Fitting a minibinder to a bacterial BMC domain-containing protein

The site on this bacterial BMC domain-containing protein mixes small and nonpolar residues with acidic and basic side chains. A binder has to cover the nonpolar surface while finding partners, or room in the solvent, for the charges around it.

Target sequence: MPFTAAIALLEFGSIAAGIEAGDAMVKRAALAVIRTGTVQPGRYLVLVGGEVGQVEEALAAADGVAASFVVDRMFLPDPHPQLATALTGARETGEGESLGIVETDSVAAIIRAADAGLKGALVTLREIFLADGLGGKGYLLFRGPLVEVEAAVELATARAGAGLVGSRVIAQLHDEMDENLAAAGSFSARVGE

Starting minibinder, 93 residues: SNVEEYKGFSKEEALEEAIRYLEKFVEEGRVSEEDVKDFIFLMAQAGYPRMGEERMEVFVEIQEEGRKEEFRRLAKLFVKVLKYLLRKARAEQ

The predicted pose of the binder on its target:
Amino acid sequence: MPFTAAIALLEFGSIAAGIEAGDAMVKRAALAVIRTGTVQPGRYLVLVGGEVGQVEEALAAADGVAASFVVDRMFLPDPHPQLATALTGARETGEGESLGIVETDSVAAIIRAADAGLKGALVTLREIFLADGLGGKGYLLFRGPLVEVEAAVELATARAGAGLVGSRVIAQLHDEMDENLAAAGSFSARVGE
Amino acid sequence: SNVEEYKGFSKEEALEEAIRYLEKFVEEGRVSEEDVKDFIFLMAQAGYPRMGEERMEVFVEIQEEGRKEEFRRLAKLFVKVLKYLLRKARAEQ
């Protein structure tokens, strides 16, 4: 699993600066993984993983060339295993009647939020959504017993900080909505079913 | 620090004592460094080391930022979580 050691993400307001920073990072440190790309509304994201010291060196390299263009960031020296799995695109079924939803205005914020909720409460991270098709937003879905979901959402919102857009807890998710959340595909494809 | 006293606590005993610490945190609106150490140890004894560590990191951060109402609200919610876990531990006996 590429994200089971330390991870960091930088969001750059300049694509050129983000590309330069990514290059500086891989030249400075022996990273186990680097993933980069553009997201709406024109940000460049750089996600890195590896040994804690190497990730710290990479972050220092990025700051050396592009610190003024960083609009958000996160660093997790020991990410929760469910977060590591979810970042690979894996989905979890999850158990429990309650659903927690957290929405943020950046990818860095939703990753921070997911990790905090997972570490602080016994919930399943059903899915984490990272910006694509969302105007640069992130959101996540927690599943579990009501009290655990409430706790996870409170911790996630505390860690999202200024990046928080909003959150909701649904105590008893209706089966019809559970099925719709599980379904894949664009809204237009879903309407045509 | 009361860590030596807590060695050998069962899951149930550790959760019960952790709840007393949280109730103290709710009442006082703050945590001391020694309370943090004791609480983290108790949560690890109960089988929830990550939960204990994450909660204390958040409480310390909120306290340093002067966010007293948020501190108490989160502490009260965590009491509910631990009481839920204690009920589960008792049911599994």
């Amino acid at each position: 699993m590429p994200f089971t050691a330390a991870i960091a993400l930088l969001e750059f307001g300049s694509i050129a600066a983000g590309i330069e920073a990514g290059d500086a990072m891989v030249k400075r440190a022996a990273l186990a993984v680097i993933r980069t790309g553009t997201v709406q509304p024109g940000r460049y994201l750089v996600l890195v993983g590896g040994e804690v010291g190497q990730v710290e060196e990479a972050l220092a390299a990025a700051d050396g060339v592009a610190a003024s263009f960083v609009v958000d960031r996160m660093f997790l020296p020991d990410p929760h295993p469910q977060l590591a799995t979810a970042l690979t695109g894996a989905r979890e079924t999850g158990e429990g009647e309650s659903l927690g939803i957290v929405e943020t205005d950046s990818v860095a914020a939703i990753i921070r939020a997911a990790d905090a909720g997972l570490k602080g409460a016994l919930v399943t991270l059903r899915e984490i959504f990272l910006a694509d098709g969302l105007g640069g937003k992130g959101y996540l879905l927690f599943r579990g017993p009501l009290v655990e979901v409430e706790a996870a959402v409170e911790l996630a919102t505390a860690r999202a900080g200024a990046g928080l857009v909003g959150s909701r807890v649904i105590a008893q998710l209706h089966d019809e909505m559970d099925e719709n959340l599980a379904a894949a595909g664009s809204f237009s494809a879903r309407v045509g079913e | 620090s009361n860590v030596e006293e807590y060695k050998g606590f069962s899951k149930e005993e550790a959760l019960e004592e952790a709840i007393r610490y949280l109730e103290k945190f709710v009442e006082e609106g703050r945590v001391s460094e020694e309370d943090v150490k004791d609480f983290i140890f108790l949560m690890a004894q109960a089988g929830y080391p990550r939960m204990g560590e994450e909660r204390m990191e958040v409480f310390v951060e909120i306290q340093e930022e002067g966010r007293k109402e948020e501190f108490r609200r989160l502490a009260k919610l965590f009491v509910k979580v631990l009481k839920y876990l204690l009920r589960k531990a008792r049911a599994e006996q």

All structures and outcomes here are computed, and no statement about binding has been tested by experiment. Each candidate is compared with the parent, the best design up to that point.

The starting binder docks mainly through two helices. Helix 4 runs past target K119, G120 and L155 and forms salt bridges to target D78 and R159. Helix 5 lies along the target's surface from P145 to E154.

The first candidate carries M51S/E54V/L85R, and the modelled interaction gets much stronger. On helix 5, L85 only grazed the target, whereas R85 rests against target L122 and forms a salt bridge with E148. On helix 4, S51 gives up most of the methionine's contacts, and V54 stays against target A116 and K119 but loses the bridge to R159. The new ion pair is a plausible source of the gain, though no mutation is tested alone. This becomes the parent.

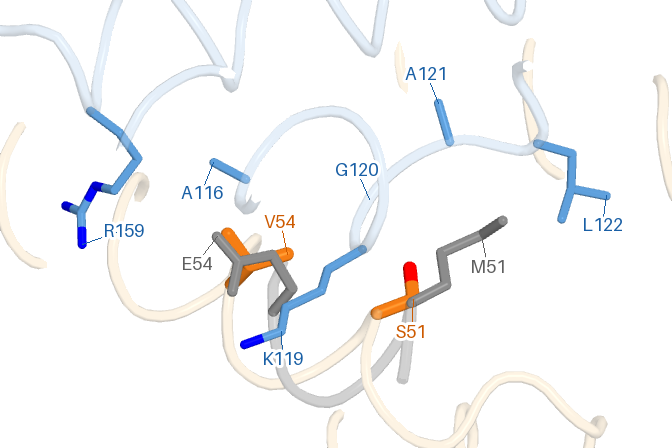
E54V and M51S near target A116, K119, G120, L122 and R159, with old side chains gray, new ones orange and target residues blue. Dashes in these pictures mark polar contacts in a single prediction; only those that persist from model to model count as bonds in the text.

R50P/V54P/V81I is predicted to be strongly deleterious. The complex cannot be placed reliably, so there are no new contacts to read. Proline lacks a backbone NH, and two of them probably distort helix 4 where it meets target K119, although a cost from I81 cannot be excluded.

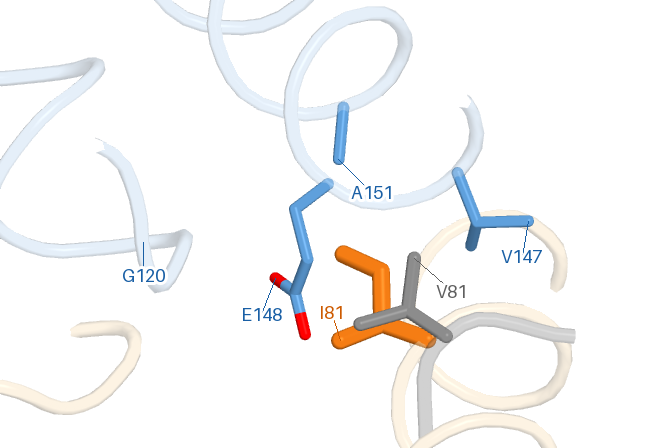
V81I beside target V147, E148 and A151.

With E57D/Y84F/R85W, the modelled interaction gets much weaker. Binder position 57 remains marginal. F84 keeps target E148 but loses the tyrosine's contacts with P145 and V147. W85 still reaches target L122 and hydrogen-bonds to E148, but a neutral indole cannot replace the salt bridge, and its bulk may displace the neighboring ring.

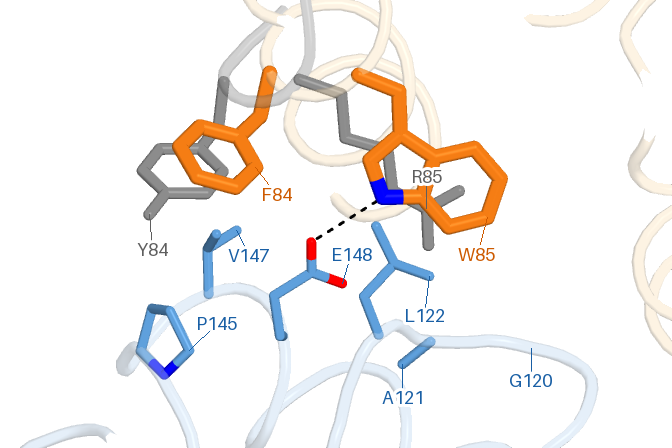
R85W and Y84F near target L122, P145, V147 and E148.

R55N/E57F/K80N also weakens the modelled interaction. Binder R55 hydrogen-bonded to the backbone of target G120 and lay against L155, while K80 covered target V147; the shorter asparagines hardly reach these partners. F57 gains contact with target R159, and S51 and V54 engage G120, apparently without making up for the lost coverage.

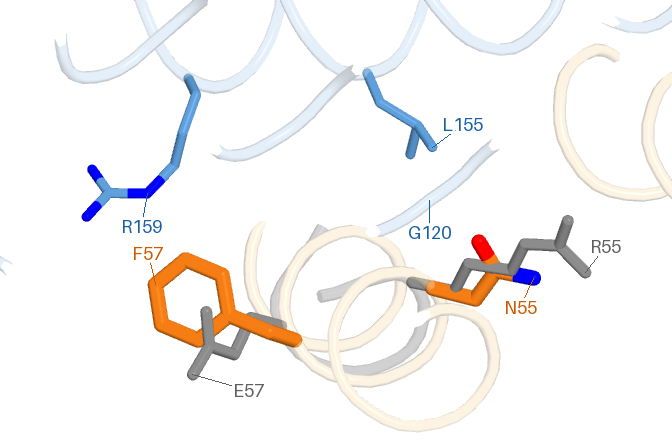
R55N and E57F with target G120, L155 and R159.

For R73M/F78Y/V81I, the prediction is strongly deleterious. No dependable binding geometry emerges, so any explanation rests on the parent. Methionine cannot reproduce R73's salt bridge to target E154, tyrosine brings a hydroxyl to where binder F78 meets target A151 and L155, and isoleucine adds bulk beside target V147.

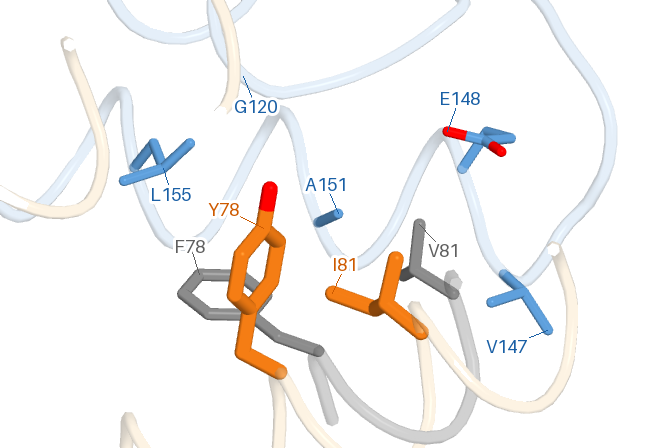
V81I and F78Y near target V147, A151 and L155.

The modelled interaction gets weaker with R50N/R73K/V81D. N50 keeps target K119 but loses the bridge to D78, and K73 fails to hold target E154 as the arginine did. D81 trades a nonpolar contact with target V147 for a negative charge close to E148, which is likely to be repulsive.

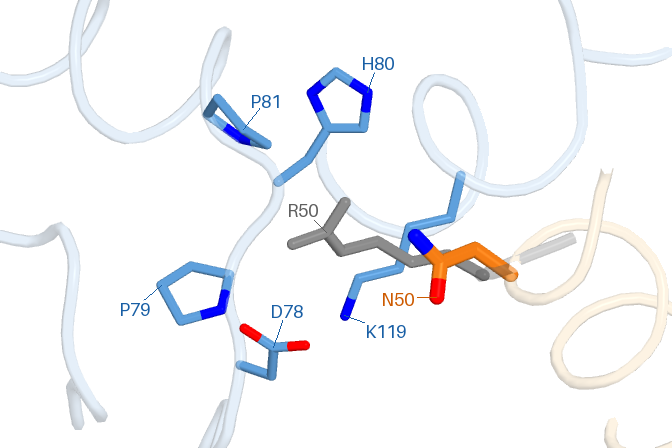
R50N beside target D78, H80 and K119.

R50I/E61D/L77Y makes the modelled interaction far weaker. I50 loses the bridge to target D78, while D61 preserves the one to R159. Binder L77 nestled among target E150, A151 and E154, but tyrosine touches only the glutamates. The ring may be too large to settle over the alanine, and the loss of binder Y48, R55 and V58 contacts elsewhere suggests a wider shift.

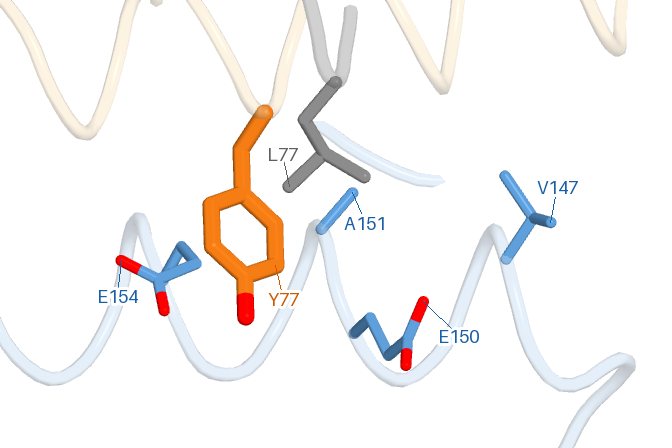
L77Y over target E150, A151 and E154.

The combination R50E/R55F/L74M is predicted to be beneficial. F55 exchanges the arginine's hydrogen bond for ring contact with target G120 and L155, a reasonable match since glycine leaves its backbone exposed. Binder S51 now hydrogen-bonds to that backbone, and M74 meets target E154 as leucine did. E50 stays against target K119 but faces D78 with a like charge, so the gain may come despite it. All three mutations pass into the new parent.

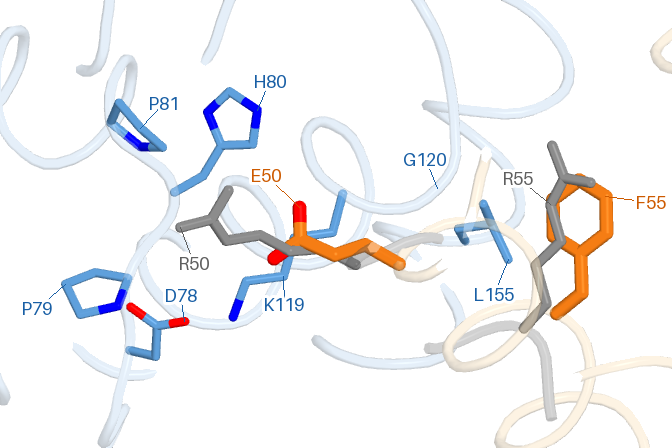
R50E and R55F near target D78, K119, G120 and L155.

S51Y/V54M/Y84N gives a much weaker modelled interaction. Y51 still touches target G120 but loses the serine's hydrogen bonds to the K119 and G120 backbone, perhaps because the ring prevents close approach. M54 swaps target L155 for A116. N84 scarcely reaches target V147, abandoning the P145, V147 and E148 surface that tyrosine covered.

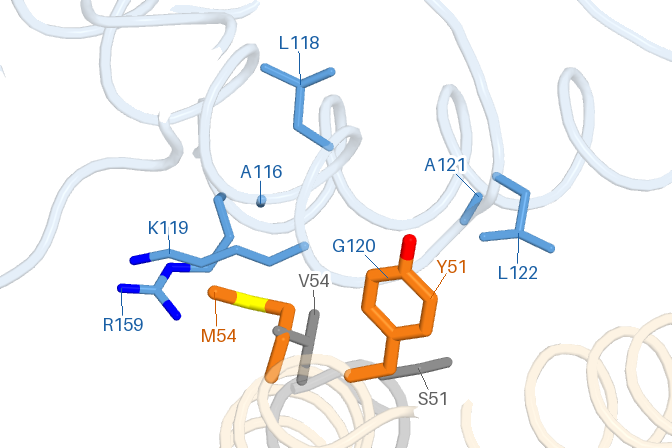
V54M and S51Y near target A116, K119, G120 and L122.

L77I/F78H/R85K is predicted to be highly deleterious. Binder I77 and H78 keep their predecessors' partners, while K85 retains the bridge to target E148 but loses L122 and the hydrogen bond that R85 makes to the G120 backbone in this parent. The contacts do not clearly account for so large a drop. Beta branching within the helix, or a polar ring against target L155, could contribute.

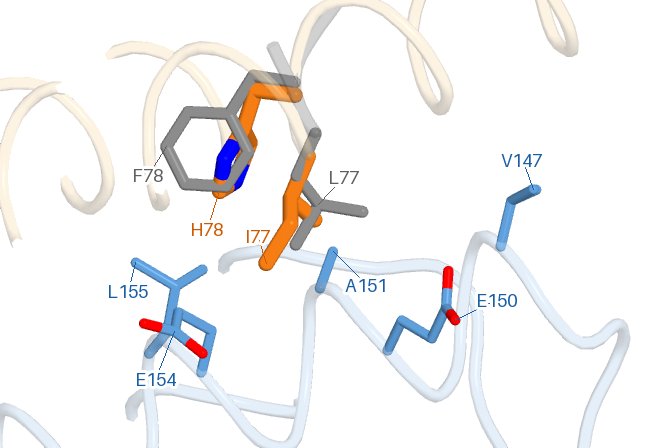
L77I and F78H with target E150, A151, E154 and L155.

V54Q/E57L/V81N comes out neutral in the prediction. Q54 keeps the valine's partners and adds target A116, and position 57 still only brushes target R159. N81 replaces nonpolar contact with target V147 by hydrogen bonds to its backbone and to E148, and touches A151. An uncharged amide can donate hydrogen bonds where the earlier aspartate could not, which may explain the tolerance. The parent is retained.

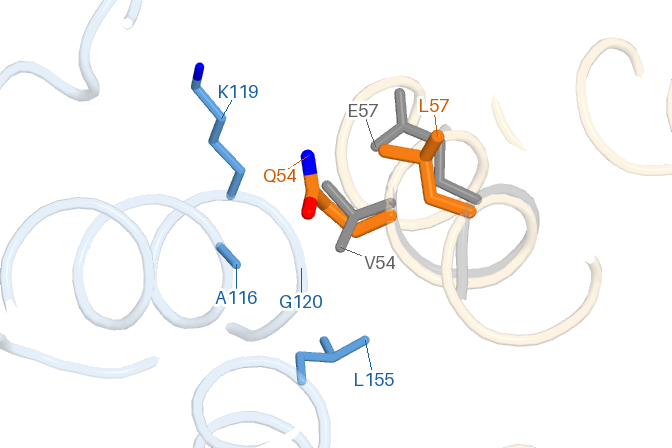
V54Q and E57L near target A116, K119, G120 and L155.

E61V/F78L/Y84F leaves the modelled interaction about the same. V61 loses the bridge to target R159, and binder R73's bridge to E154 also disappears, so neither looks essential. L78 leaves target L155, which binder M74 now touches. F84 keeps all the tyrosine's partners, suggesting that the hydroxyl is dispensable and that the earlier decline with F84 involved its companion mutations.

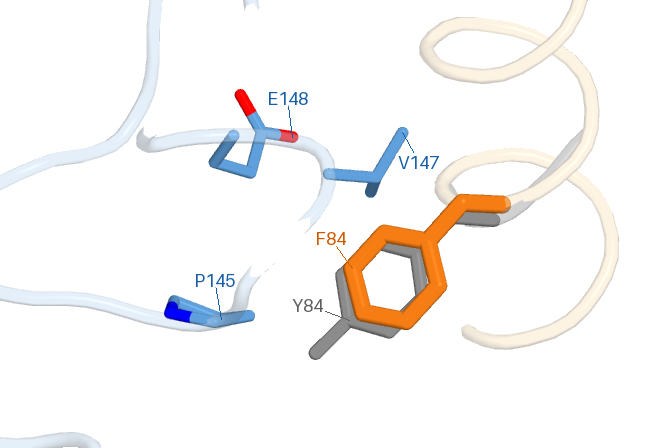
Y84F against target P145, V147 and E148.

With E50D/V81L/R85K, the predicted effect is neutral. D50 behaves like the glutamate, and L81 extends from target V147 to E148 and A151. K85 again keeps only the bridge to target E148. Either the leucine compensates, or lysine is adequate and the earlier drop with K85 arose mainly at binder positions 77 and 78.

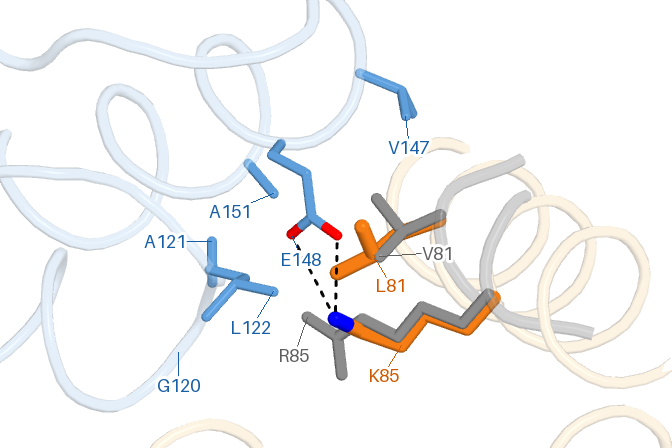
V81L and R85K near target G120, L122, V147, E148 and A151.

The modelled interaction becomes far weaker with S51G/V81I/R85G. G51 keeps the backbone hydrogen bond to target K119 but loses G120, and G85 gives up all of the arginine's contacts. Glycines may also loosen both helices. I81 adds contact with target A151, yet every candidate carrying it has fared badly, always alongside other suspect mutations.

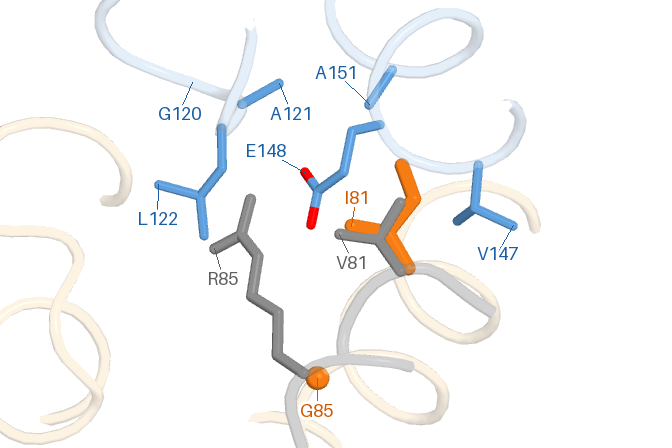
V81I and R85G near target G120, L122, V147, E148 and A151.

Y48T/E50R/Y84F is predicted to be neutral. Binder loop position 48 only skims target L122 with either side chain, and F84 again matches tyrosine. R50 restores the salt bridge to target D78 with no net benefit, which suggests that charge at this position matters little.

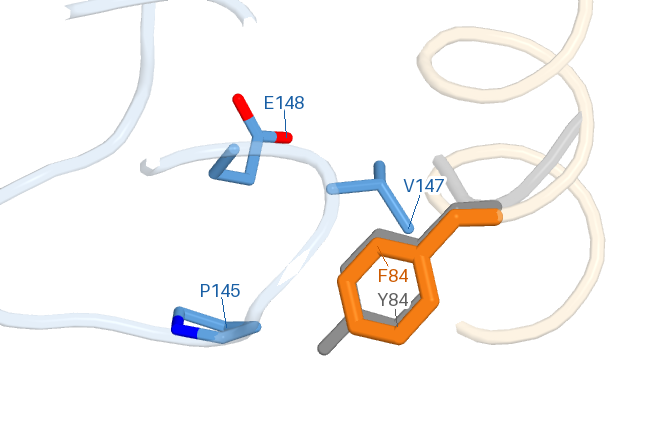
Y84F beside target P145, V147 and E148.

The best design combines M51S/E54V/L85R with R50E/R55F/L74M. Its interface is confidently modelled, and its predicted interaction is much stronger than that of the starting binder.

Final sequence: SNVEEYKGFSKEEALEEAIRYLEKFVEEGRVSEEDVKDFIFLMAQAGYPESGEVFMEVFVEIQEEGRKEEFRRMAKLFVKVLKYRLRKARAEQ

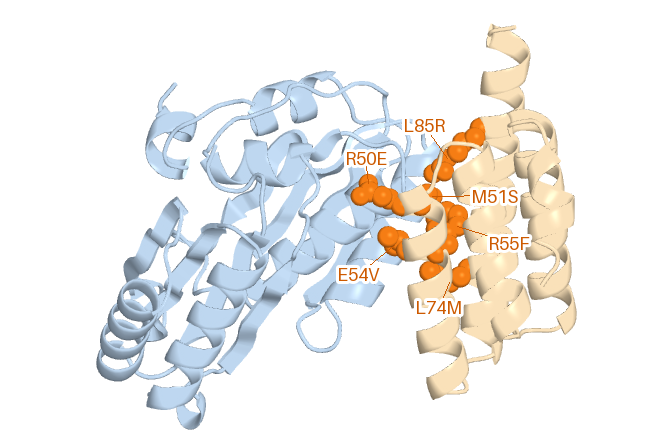
The final complex, with the target pale blue, the binder pale orange and side chains that differ from the start shown as orange spheres.

For this target, the predictions favor a close fit of binder helix 4 against the target's K119 and G120 backbone. That means a small hydrogen-bonding residue at 51, valine or glutamine at 54, and a large side chain such as phenylalanine at 55 spanning target G120 and L155. On helix 5, they favor leucine at 77 over target A151, phenylalanine or leucine at 78, an aromatic ring at 84 across target P145 and V147, and a positive charge at 85, arginine making the fullest contact, to pair with target E148. Binder position 81 accepts valine, leucine or asparagine, while 48, 57 and the salt bridges from 50, 61 and 73 appear less critical.

Because the mutations came in groups, the warnings are inferences too. The predictions argue against proline or glycine in the contact helices, bulky rings at binder positions 51, 77 and 85, polar rings at 78, isoleucine at 77 or 81, an acid at 81 beside target E148, and side chains at 55 or 84 too short to reach the target.